A methionine exposed on a helix, with a tyrosine and several arginines around it, lay at the centre of the binding site on this target, a PadR family transcriptional regulator. Every structure and binding effect described here was predicted by computation, and none was measured.

The target sequence was: MSLRMALLTLIAGEPRSGYDIGQEFDGVLKFVWHAKPTQVYPELKRLAAEGLIRKQEEGPRGRRPYEITEDGQTELRQWLTATPPDHSLRNETVLRSFALWLVEPEEANAFLSNELEYHRMRLRGMRVLTKNLDLGRPADRAALLGLEAGIRRLEAMISWAEWAIETVQAWPTGEEQTSA

The starting design, a 67-residue minibinder with three helices, was: LAFLRPYLISNDDELKALKKALKQAKKELKKAKPKDRALYKDVVSTLKIFTRAAKKIDKREKKRRRQ

Here is the predicted structure of the unmutated complex.
């Protein structure tokens, strides 16, 4: 699985330096495929050694972006058409919510309130990223699919957090839980 | 992160809202207790990325209006 496929996907859209790729994992891709910057450079080296990407020529002062090769495009197409997606899901916010009965309602409220504002921050930023797309470019038309999925996921998490805050406010406190 | 809420629900244009949120987040990071520092650094870093993107959009729109 597939830091390699995430990197091939980004580079197929346009040539990108390692720095540019790191910025994407801190922004748009945070909701799709999380990777640390320290994982990215070794994987880029492996992809280049396998002939799936190559560095472009350096400009006078410039970074050298990676571009996808024909072999890289072939591997990406095969992955898109022949490999089923991994449908497993991790969501630490939701995982933590299963344990909120262990804390006082004020502590649960504090957690949920932080999650609400964090998701609002990401939503506002994702809308900016959507406006920054050039829909005349095929890669940006495809990026809109991913950004819109992120926006809708963020809207659902915000709605859930608002509901959860209200729900937790009705929870019994310690002694109220002891009735038969 | 309650300190962000006024800027996140505001009807201000995106650049103005993000700049204000970034300014407030930097103030809160300076005051942050050790347990909160990692989260507040993540918030500041993320807001920098979004503010940078919003500045690009704003410059393009102003250039088009001036022709």
């Amino acid at each position: 699985m597939s830091l390699r496929m995430a990197l091939l996907t980004l580079i197929a859209g346009e040539p990108r330096s390692g720095y540019d790729i790191g910025q994407e994992f801190d922004g748009v891709l945070k909701f799709v495929w999380h990777a640390k910057p320290t994982q990215v450079y070794p994987e880029l080296k492996r992809l280049a050694a396998e002939g799936l990407i190559r560095k472009q020529e350096e400009g006078p002062r410039g970074r050298r972006p990676y571009e996808i090769t024909e072999d890289g495009q072939t591997e990406l197409r095969q992955w898109l058409t022949a490999t089923p997606p991994d449908h497993s899901l991790r969501n630490e916010t939701v995982l933590r919510s299963f344990a909120l009965w262990l804390v006082e309602p004020e502590e649960a409220n504090a957690f949920l309130s932080n999650e609400l504002e964090y998701h609002r921050m990401r939503l506002r930023g994702m809308r900016v990223l959507t406006k920054n797309l050039d829909l005349g470019r095929p890669a940006d038309r495809a990026a809109l699919l991913g950004l819109e999925a992120g926006i809708r996921r963020l809207e659902a998490m915000i709605s859930w957090a608002e509901w959860a805050i209200e729900t937790v406010q009705a929870w019994p406190t310690g002694e109220e839980q002891t009735s038969a | 992160l309650a300190f962000l809420r006024p800027y996140l629900i505001s009807n201000d244009d995106e650049l103005k809202a993000l700049k204000k949120a970034l300014k407030q987040a930097k103030k809160e990071l300076k005051k942050a207790k050790p347990k909160d520092r990692a989260l507040y650094k993540d918030v500041v870093s993320t807001l920098k990325i979004f503010t940078r993107a919003a500045k690009k959009i704003d410059k393009r729109e102003k250039k088009r209006r001036r022709q």

In the starting model, binder Leu8, Val43, Thr46 and Leu47 surrounded that methionine, Met121. Target Arg124 hydrogen-bonded to the binder's backbone at the end of the first helix and in the following loop. Each round applied its substitutions to the parent, the best design up to that point.

Round 1 introduced Leu1Val and Glu14Ile, and computationally this binder bound far less favorably than the parent. Binder Leu1 had rested against target Glu117 and Tyr118, while Glu14, in the binder's second helix, had formed a salt bridge with target Arg124. One side chain became shorter and the other lost its charge, but no reliable binding arrangement emerged to show which mattered.

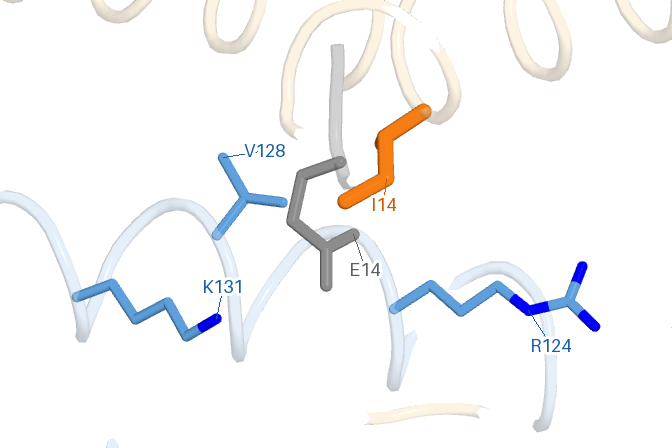
Glu14Ile is shown near target Arg124, Val128 and Lys131, with the old side chain gray, the new one orange and target residues blue. These views use one predicted model apiece and draw its polar contacts as dashes; the text follows the consensus of the predictions, so the two can differ.

Round 2 combined Leu1Val, Leu4Met and Phe50Gln, a set predicted to be strongly affinity-reducing. Binder Leu4 had only grazed target Met121, but Phe50, in the binder's third helix, had covered target Arg122, Gly125 and Leu129. A glycine leaves room on a helix for a flat ring, and polar glutamine would plausibly fill that space poorly. The variant could not be placed with confidence, however, and Leu1Val was also suspect.

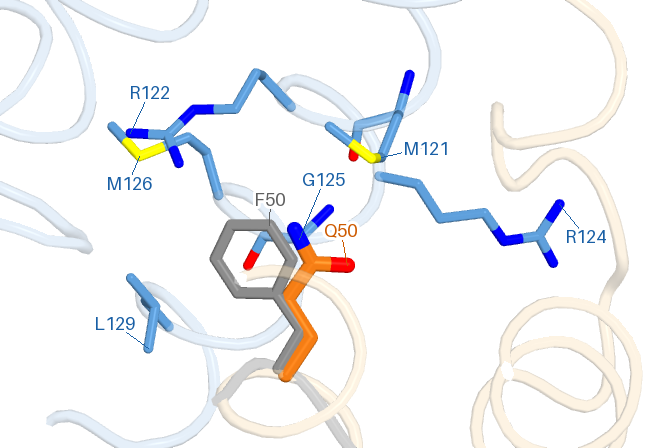
Phe50Gln is overlaid on the parent's pose beside target Met121, Arg122, Arg124, Gly125, Met126 and Leu129.

The round 3 binder carried Glu14Asn, Ala17Phe and Leu39Phe, and roughly matched the parent in modelled binding. Binder Asn14 replaced the salt bridge to target Arg124 with a hydrogen bond, and the new Phe17 leaned on the same arginine. Binder position 39 lost its contact with target Tyr118. The salt bridge thus seemed dispensable in this combination, but the substitutions were not kept.

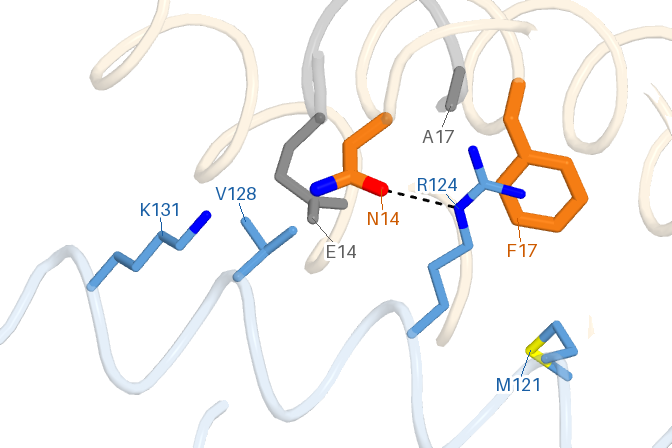
Glu14Asn and Ala17Phe appear with target Met121, Arg124, Val128 and Lys131.

In round 4, the Arg5Glu and Glu14Tyr variant seemed from the prediction to bind far less strongly than the parent. Binder Arg5 and Glu14 had formed salt bridges with target Glu117 and Arg124, respectively. Removing both charge pairs and putting an acid near target Glu117 may have been too costly, although there was no dependable model of the complex to inspect.

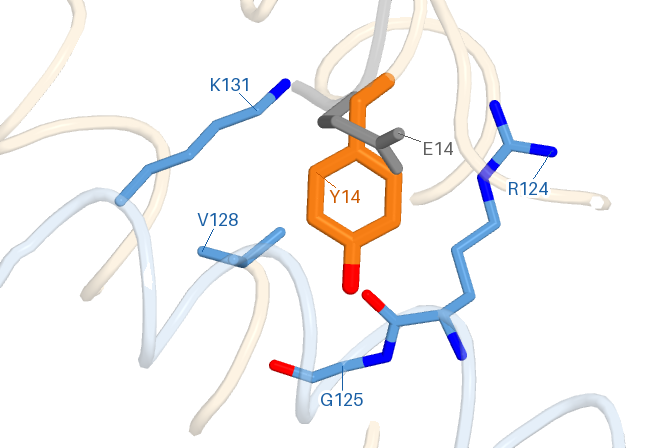
Glu14Tyr is superimposed on the parent's pose near target Arg124, Gly125, Val128 and Lys131.

Round 5 brought Leu1Met and Ile57Val, and computed binding compared favorably with the parent's. Binder Met1 kept the backbone hydrogen bond to target Asn114 and lay against Asn114 and Tyr118, perhaps helped by its flexible side chain. The smaller binder Val57 gave up target Val128 but still met Lys131 and Asn132. Elsewhere, binder Tyr7 settled against target Met121 and Arg124. Both substitutions passed into the new parent, their separate contributions unknown.

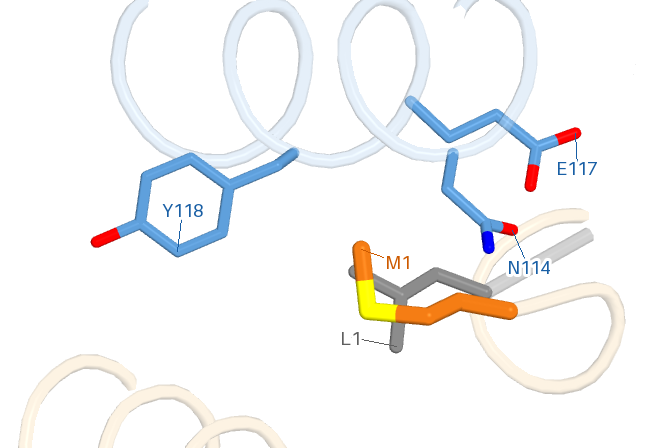
Leu1Met is shown with target Asn114, Glu117 and Tyr118.

For Ala2Pro, Asp42Thr and Leu47Met in round 6, the predicted effect was affinity-reducing. Binder position 2 still only brushed target Glu117, and position 47 stayed against target Met121. The clearest change was at binder position 42, where threonine still touched target Tyr118 but lost the aspartate's hydrogen bond to it and the salt bridge to target Lys30. Binder Val43 also lost its packing, so both polar and nonpolar losses may have contributed.

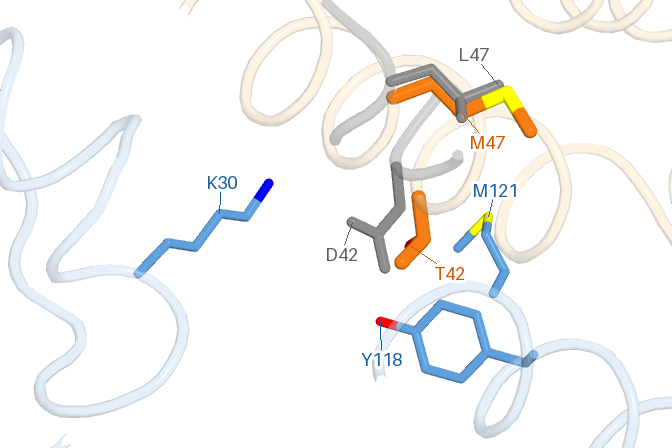
Asp42Thr and Leu47Met appear beside target Lys30, Tyr118 and Met121.

With Ser45Asp, Ala53Val and Lys63Arg, the round 7 binder outperformed the parent in predicted binding. Binder Ala53 had offered a backbone hydrogen bond to target Asn132, whereas valine nestled against target Val128, Leu129 and Asn132. Binder Asp45 scarcely reached the target, and Arg63 made no lasting contact. Better filling of a largely nonpolar patch was the likeliest explanation, though a salt bridge also appeared between binder Glu61 and target Lys131. All three substitutions were carried forward.

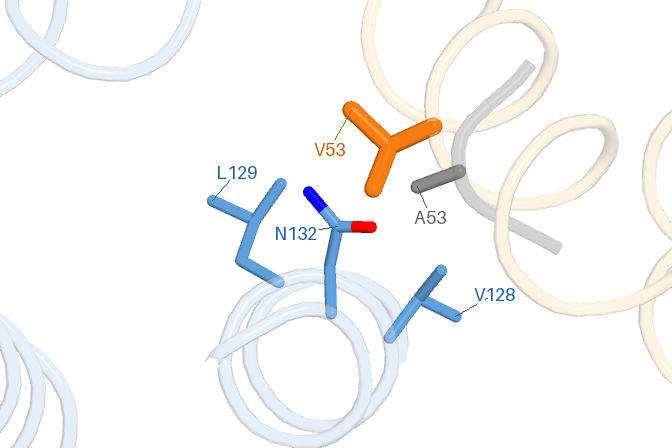
Ala53Val is shown with target Val128, Leu129 and Asn132.

Round 8 tested Leu18Gln and Leu39Glu, and the variant appeared in the calculation to bind much more weakly than the parent. Binder Leu18 had lightly touched target Val128, and binder Leu39 had rested on target Asn114. No convincing complex was obtained, and these modest contacts did not explain so large a loss. The leucines may also have supported the binder's own fold.

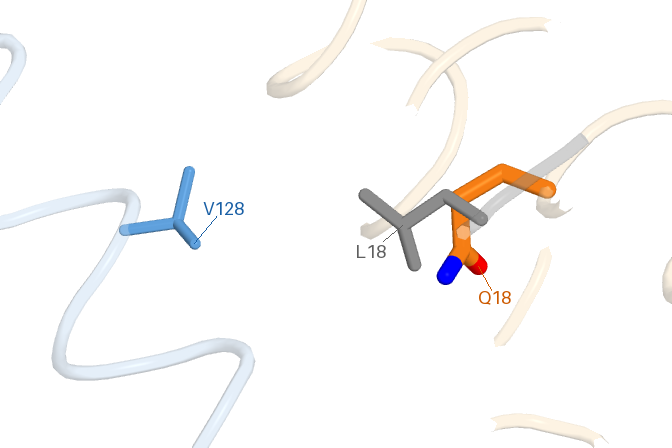
Leu18Gln is drawn beside target Val128.

Round 9 made Tyr7Lys, Asp42Leu and Asp45Ser, and computationally the binder fared far worse than the parent. Binder Tyr7 had lain across target Met121 and Arg124, where a lysine could meet charge repulsion. Leucine at binder position 42 could not reproduce the aspartate's hydrogen bond to target Tyr118, while Asp45Ser restored a peripheral starting residue. Without a trustworthy placement, the cause remained uncertain.

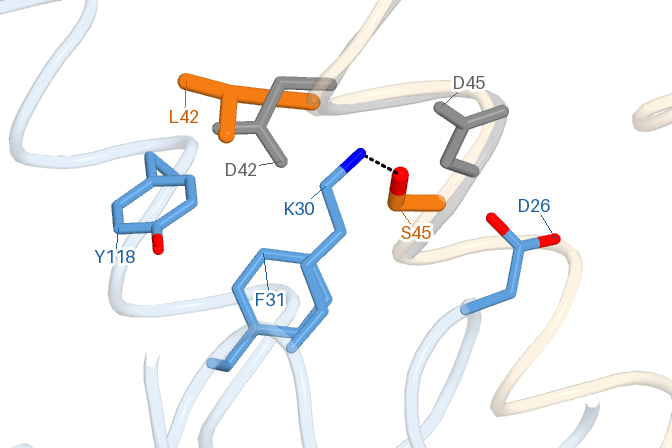
Asp42Leu and Asp45Ser appear with target Asp26, Lys30, Phe31 and Tyr118.

In round 10, Ala2Lys, Val43Trp and Val57Asp were together predicted to reduce affinity sharply. Binder Val43 had fitted against target Tyr118 and Met121, but the binder now sat differently, with its tryptophan on target Tyr41, Leu44, Lys45, Ala48 and Tyr66. Binder Asp57 ended up near the like-charged target Asp26, and binder Lys2 had no stable partner. The tryptophan may have been too bulky for the original interface.

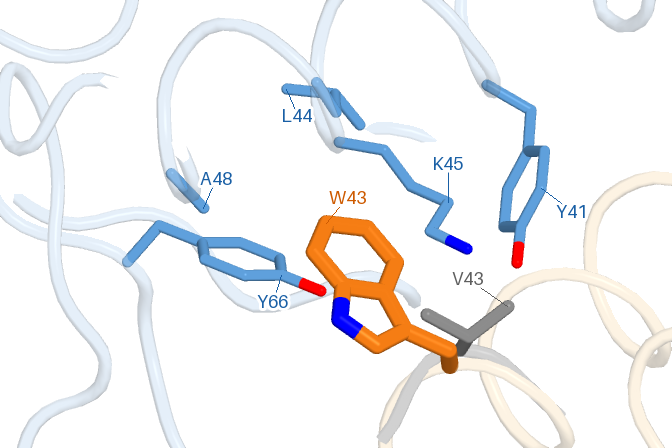
Val43Trp is shown near target Tyr41, Leu44, Lys45, Ala48 and Tyr66, with the parent overlaid on the new pose.

The round 11 binder carried Asp12Glu, Lys19Gln and Thr46Asp, and surpassed the parent in modelled binding. Binder Asp46 preserved the threonine's contacts with target Phe31 and Met121, and added salt bridges to target Lys30 and Arg122 and a hydrogen bond to Tyr118. Binder Asp42 meanwhile lost its own hydrogen bond to that tyrosine. A carboxylate between two positive side chains probably explained the gain, since neither Glu12 nor Gln19 of the binder steadily touched the target. This variant became the parent.

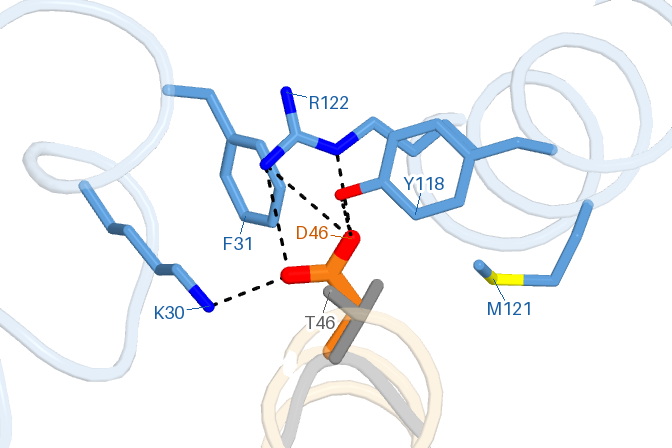
Thr46Asp is drawn among target Lys30, Phe31, Tyr118, Met121 and Arg122.

In round 12, the Met1Leu and Asp46Asn variant seemed, as modelled, to bind less strongly than the parent. Binder Leu1 retained most of the methionine's contacts, apart from a backbone hydrogen bond to target Glu117. Binder Asn46, similar in size to aspartate but neutral, kept only the contact with target Met121. That suggested the charge mattered, although binder Leu4 and Tyr7 also lost some packing.

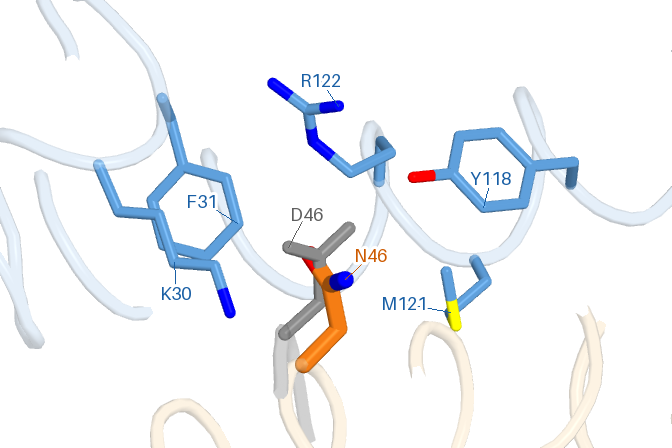
Asp46Asn is shown with target Lys30, Phe31, Tyr118, Met121 and Arg122.

Round 13 applied Met1Leu, Glu12Asp and Val53Ala, and computed binding was far less favorable than the parent's. All three restored starting residues. Binder Asp12 regained a backbone hydrogen bond to target Arg124, but binder Ala53 hardly reached target Val128, Leu129 and Asn132. Binder Leu1 lacked the methionine's contacts with target Glu117, and binder Tyr7 again lost its packing. Loosening at both ends of the interface plausibly accounted for the large drop.

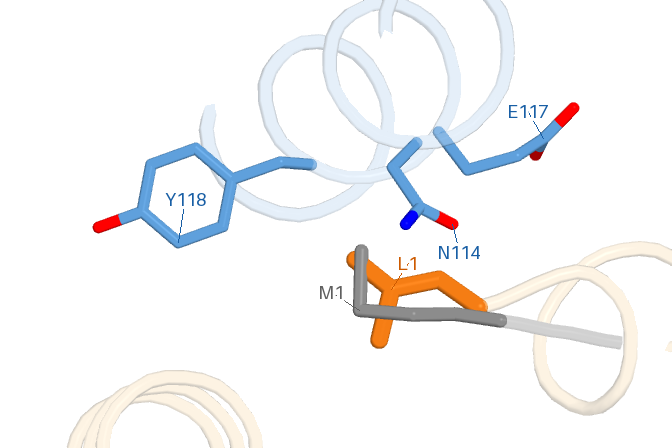
Met1Leu appears beside target Asn114, Glu117 and Tyr118.

For round 14, with Met1Val, Leu4Lys and Glu61Asn, the prediction was a large reduction in affinity. The binder shifted, and its Val1 held none of the methionine's contacts with target Asn114, Glu117 and Tyr118. Binder position 4 left target Glu117 and Met121 and merely skimmed Leu135, while binder position 61 had no steady contact before or after. The first two substitutions probably unseated the N-terminal segment, as binder Tyr7 also came away.

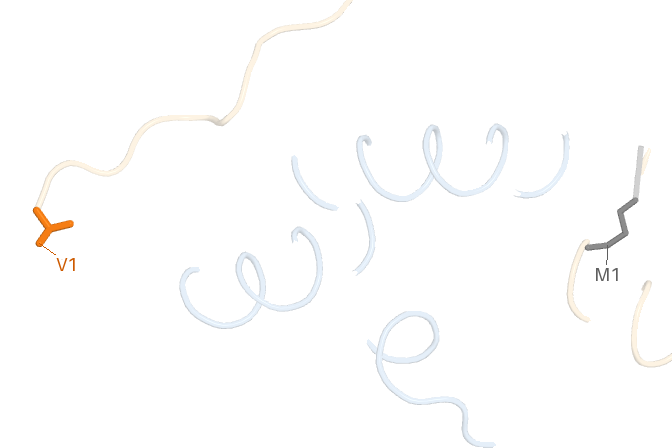
Met1Val is shown with the parent overlaid on the new pose and no target residue close enough to draw.

Carrying Tyr7Phe, Leu39Gln and Asp46Lys, the round 15 binder fell far short of the parent in predicted binding. Binder Lys46 still touched target Phe31 and Arg122, but both salt bridges were gone, and its positive charge was presumably unwelcome in that basic patch. Binder Phe7 and Gln39 made no lasting contacts, and Met1 lost several, so the damage extended beyond the charge reversal.

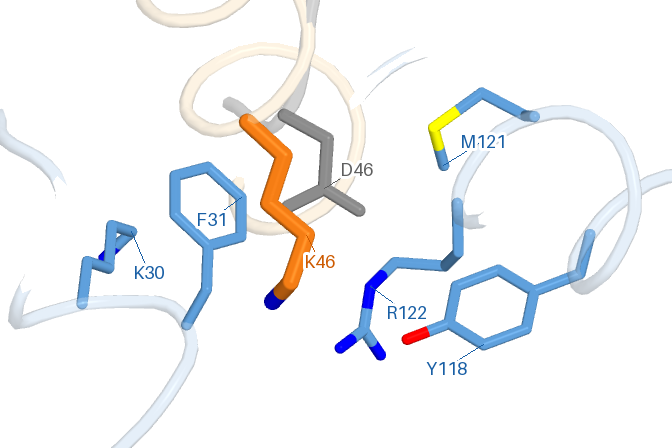
Asp46Lys is drawn with target Lys30, Phe31, Tyr118, Met121 and Arg122.

Round 16 combined Glu14Met, Asp46Asn and Arg52Phe, and the calculation suggested much weaker binding than the parent's. Binder Arg52 had only grazed target Gln23 and Asp26, but the two acids had supplied salt bridges to target Arg124, Lys30 and Arg122. Neutralizing both was a reasonable explanation, though the variant had no well-defined position on the target.

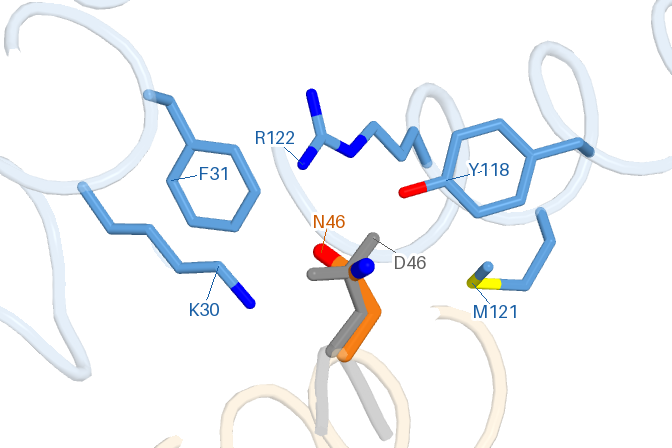
Asp46Asn is overlaid on the parent's pose among target Lys30, Phe31, Tyr118, Met121 and Arg122.

Round 17 introduced Leu47Tyr, Phe50Thr and Arg60Gln, and computationally the binder bound far less favorably than the parent. Binder Leu47 had contacted target Met121, binder Phe50 had spanned the patch from target Phe31 to Leu129, and binder Arg60 had hydrogen-bonded to target Lys131 and Asn132. No reliable complex emerged. Crowding at position 47, a cavity at 50 and shorter reach at 60 were all possible causes.

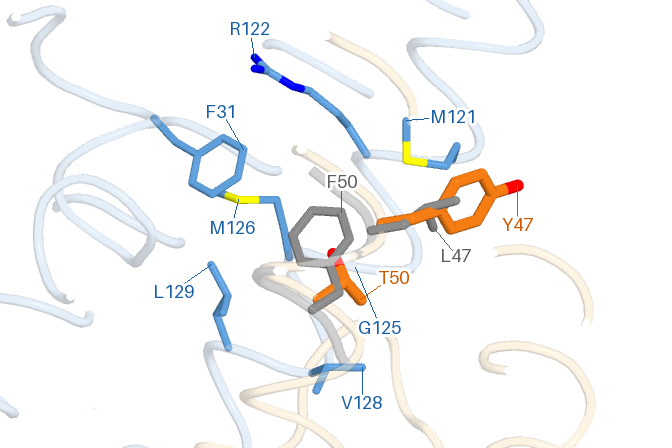
Phe50Thr and Leu47Tyr are superimposed on the parent's pose near target Phe31, Met121, Arg122, Gly125, Met126, Val128 and Leu129.

Round 18 paired Glu14Lys with Ile49Pro, and the predicted effect was strongly affinity-reducing. Lysine reversed the charge that had complemented target Arg124. Proline replaced a side chain lying on target Asp26, Gly27, Lys30 and Phe31 and, lacking a backbone amide hydrogen, may have disrupted the binder's third helix. The placement was too uncertain to support either explanation over the other.

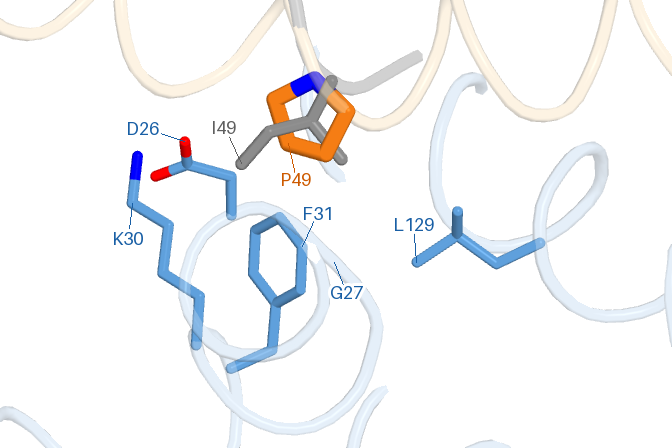
Ile49Pro is overlaid on the parent's pose beside target Asp26, Gly27, Lys30, Phe31 and Leu129.

The best design overall came from round 11: MAFLRPYLISNEDELKALQKALKQAKKELKKAKPKDRALYKDVVDDLKIFTRVAKKVDKREKRRRRQ

It carried Leu1Met, Asp12Glu, Lys19Gln, Ser45Asp, Thr46Asp, Ala53Val, Ile57Val and Lys63Arg. It was predicted to bind far better than the starting design, with a confidently modelled interface.

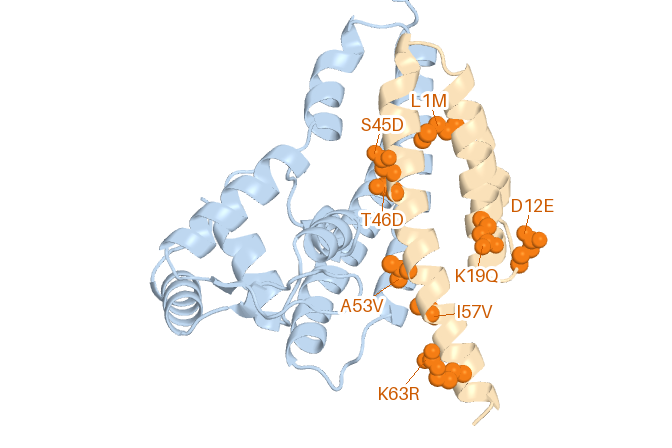
The whole final complex is shown with the target pale blue, the binder pale orange and side chains that differ from the start as orange spheres.

Taken together, the predictions favored a binder that enclosed target Met121 with nonpolar and aromatic side chains, supplied here by binder Leu4, Tyr7, Leu8, Val43, Leu47 and Phe50. At one end they favored binder Met1 against target Asn114, Glu117 and Tyr118. At the other they favored binder Val53 on target Val128 and Leu129, with binder Val57 and Arg60 meeting target Lys131 and Asn132. Binder Ile49 extended the interface to target Asp26 and Phe31.

The preferred polar contacts answered the target's positive charges. Binder Asp46 bridged target Lys30 and Arg122, while target Arg124 was held by the binder's backbone and by a hydrogen-bond acceptor at position 14, either glutamate or, in one combination, asparagine.

The predictions disfavored variants with valine at binder position 1, a bulky ring at 43, asparagine or lysine at 46, proline at 49, a smaller polar residue at 50 or a return to alanine at 53. Because every round changed several residues, each preference remained an inference from combined substitutions and their modelled contacts.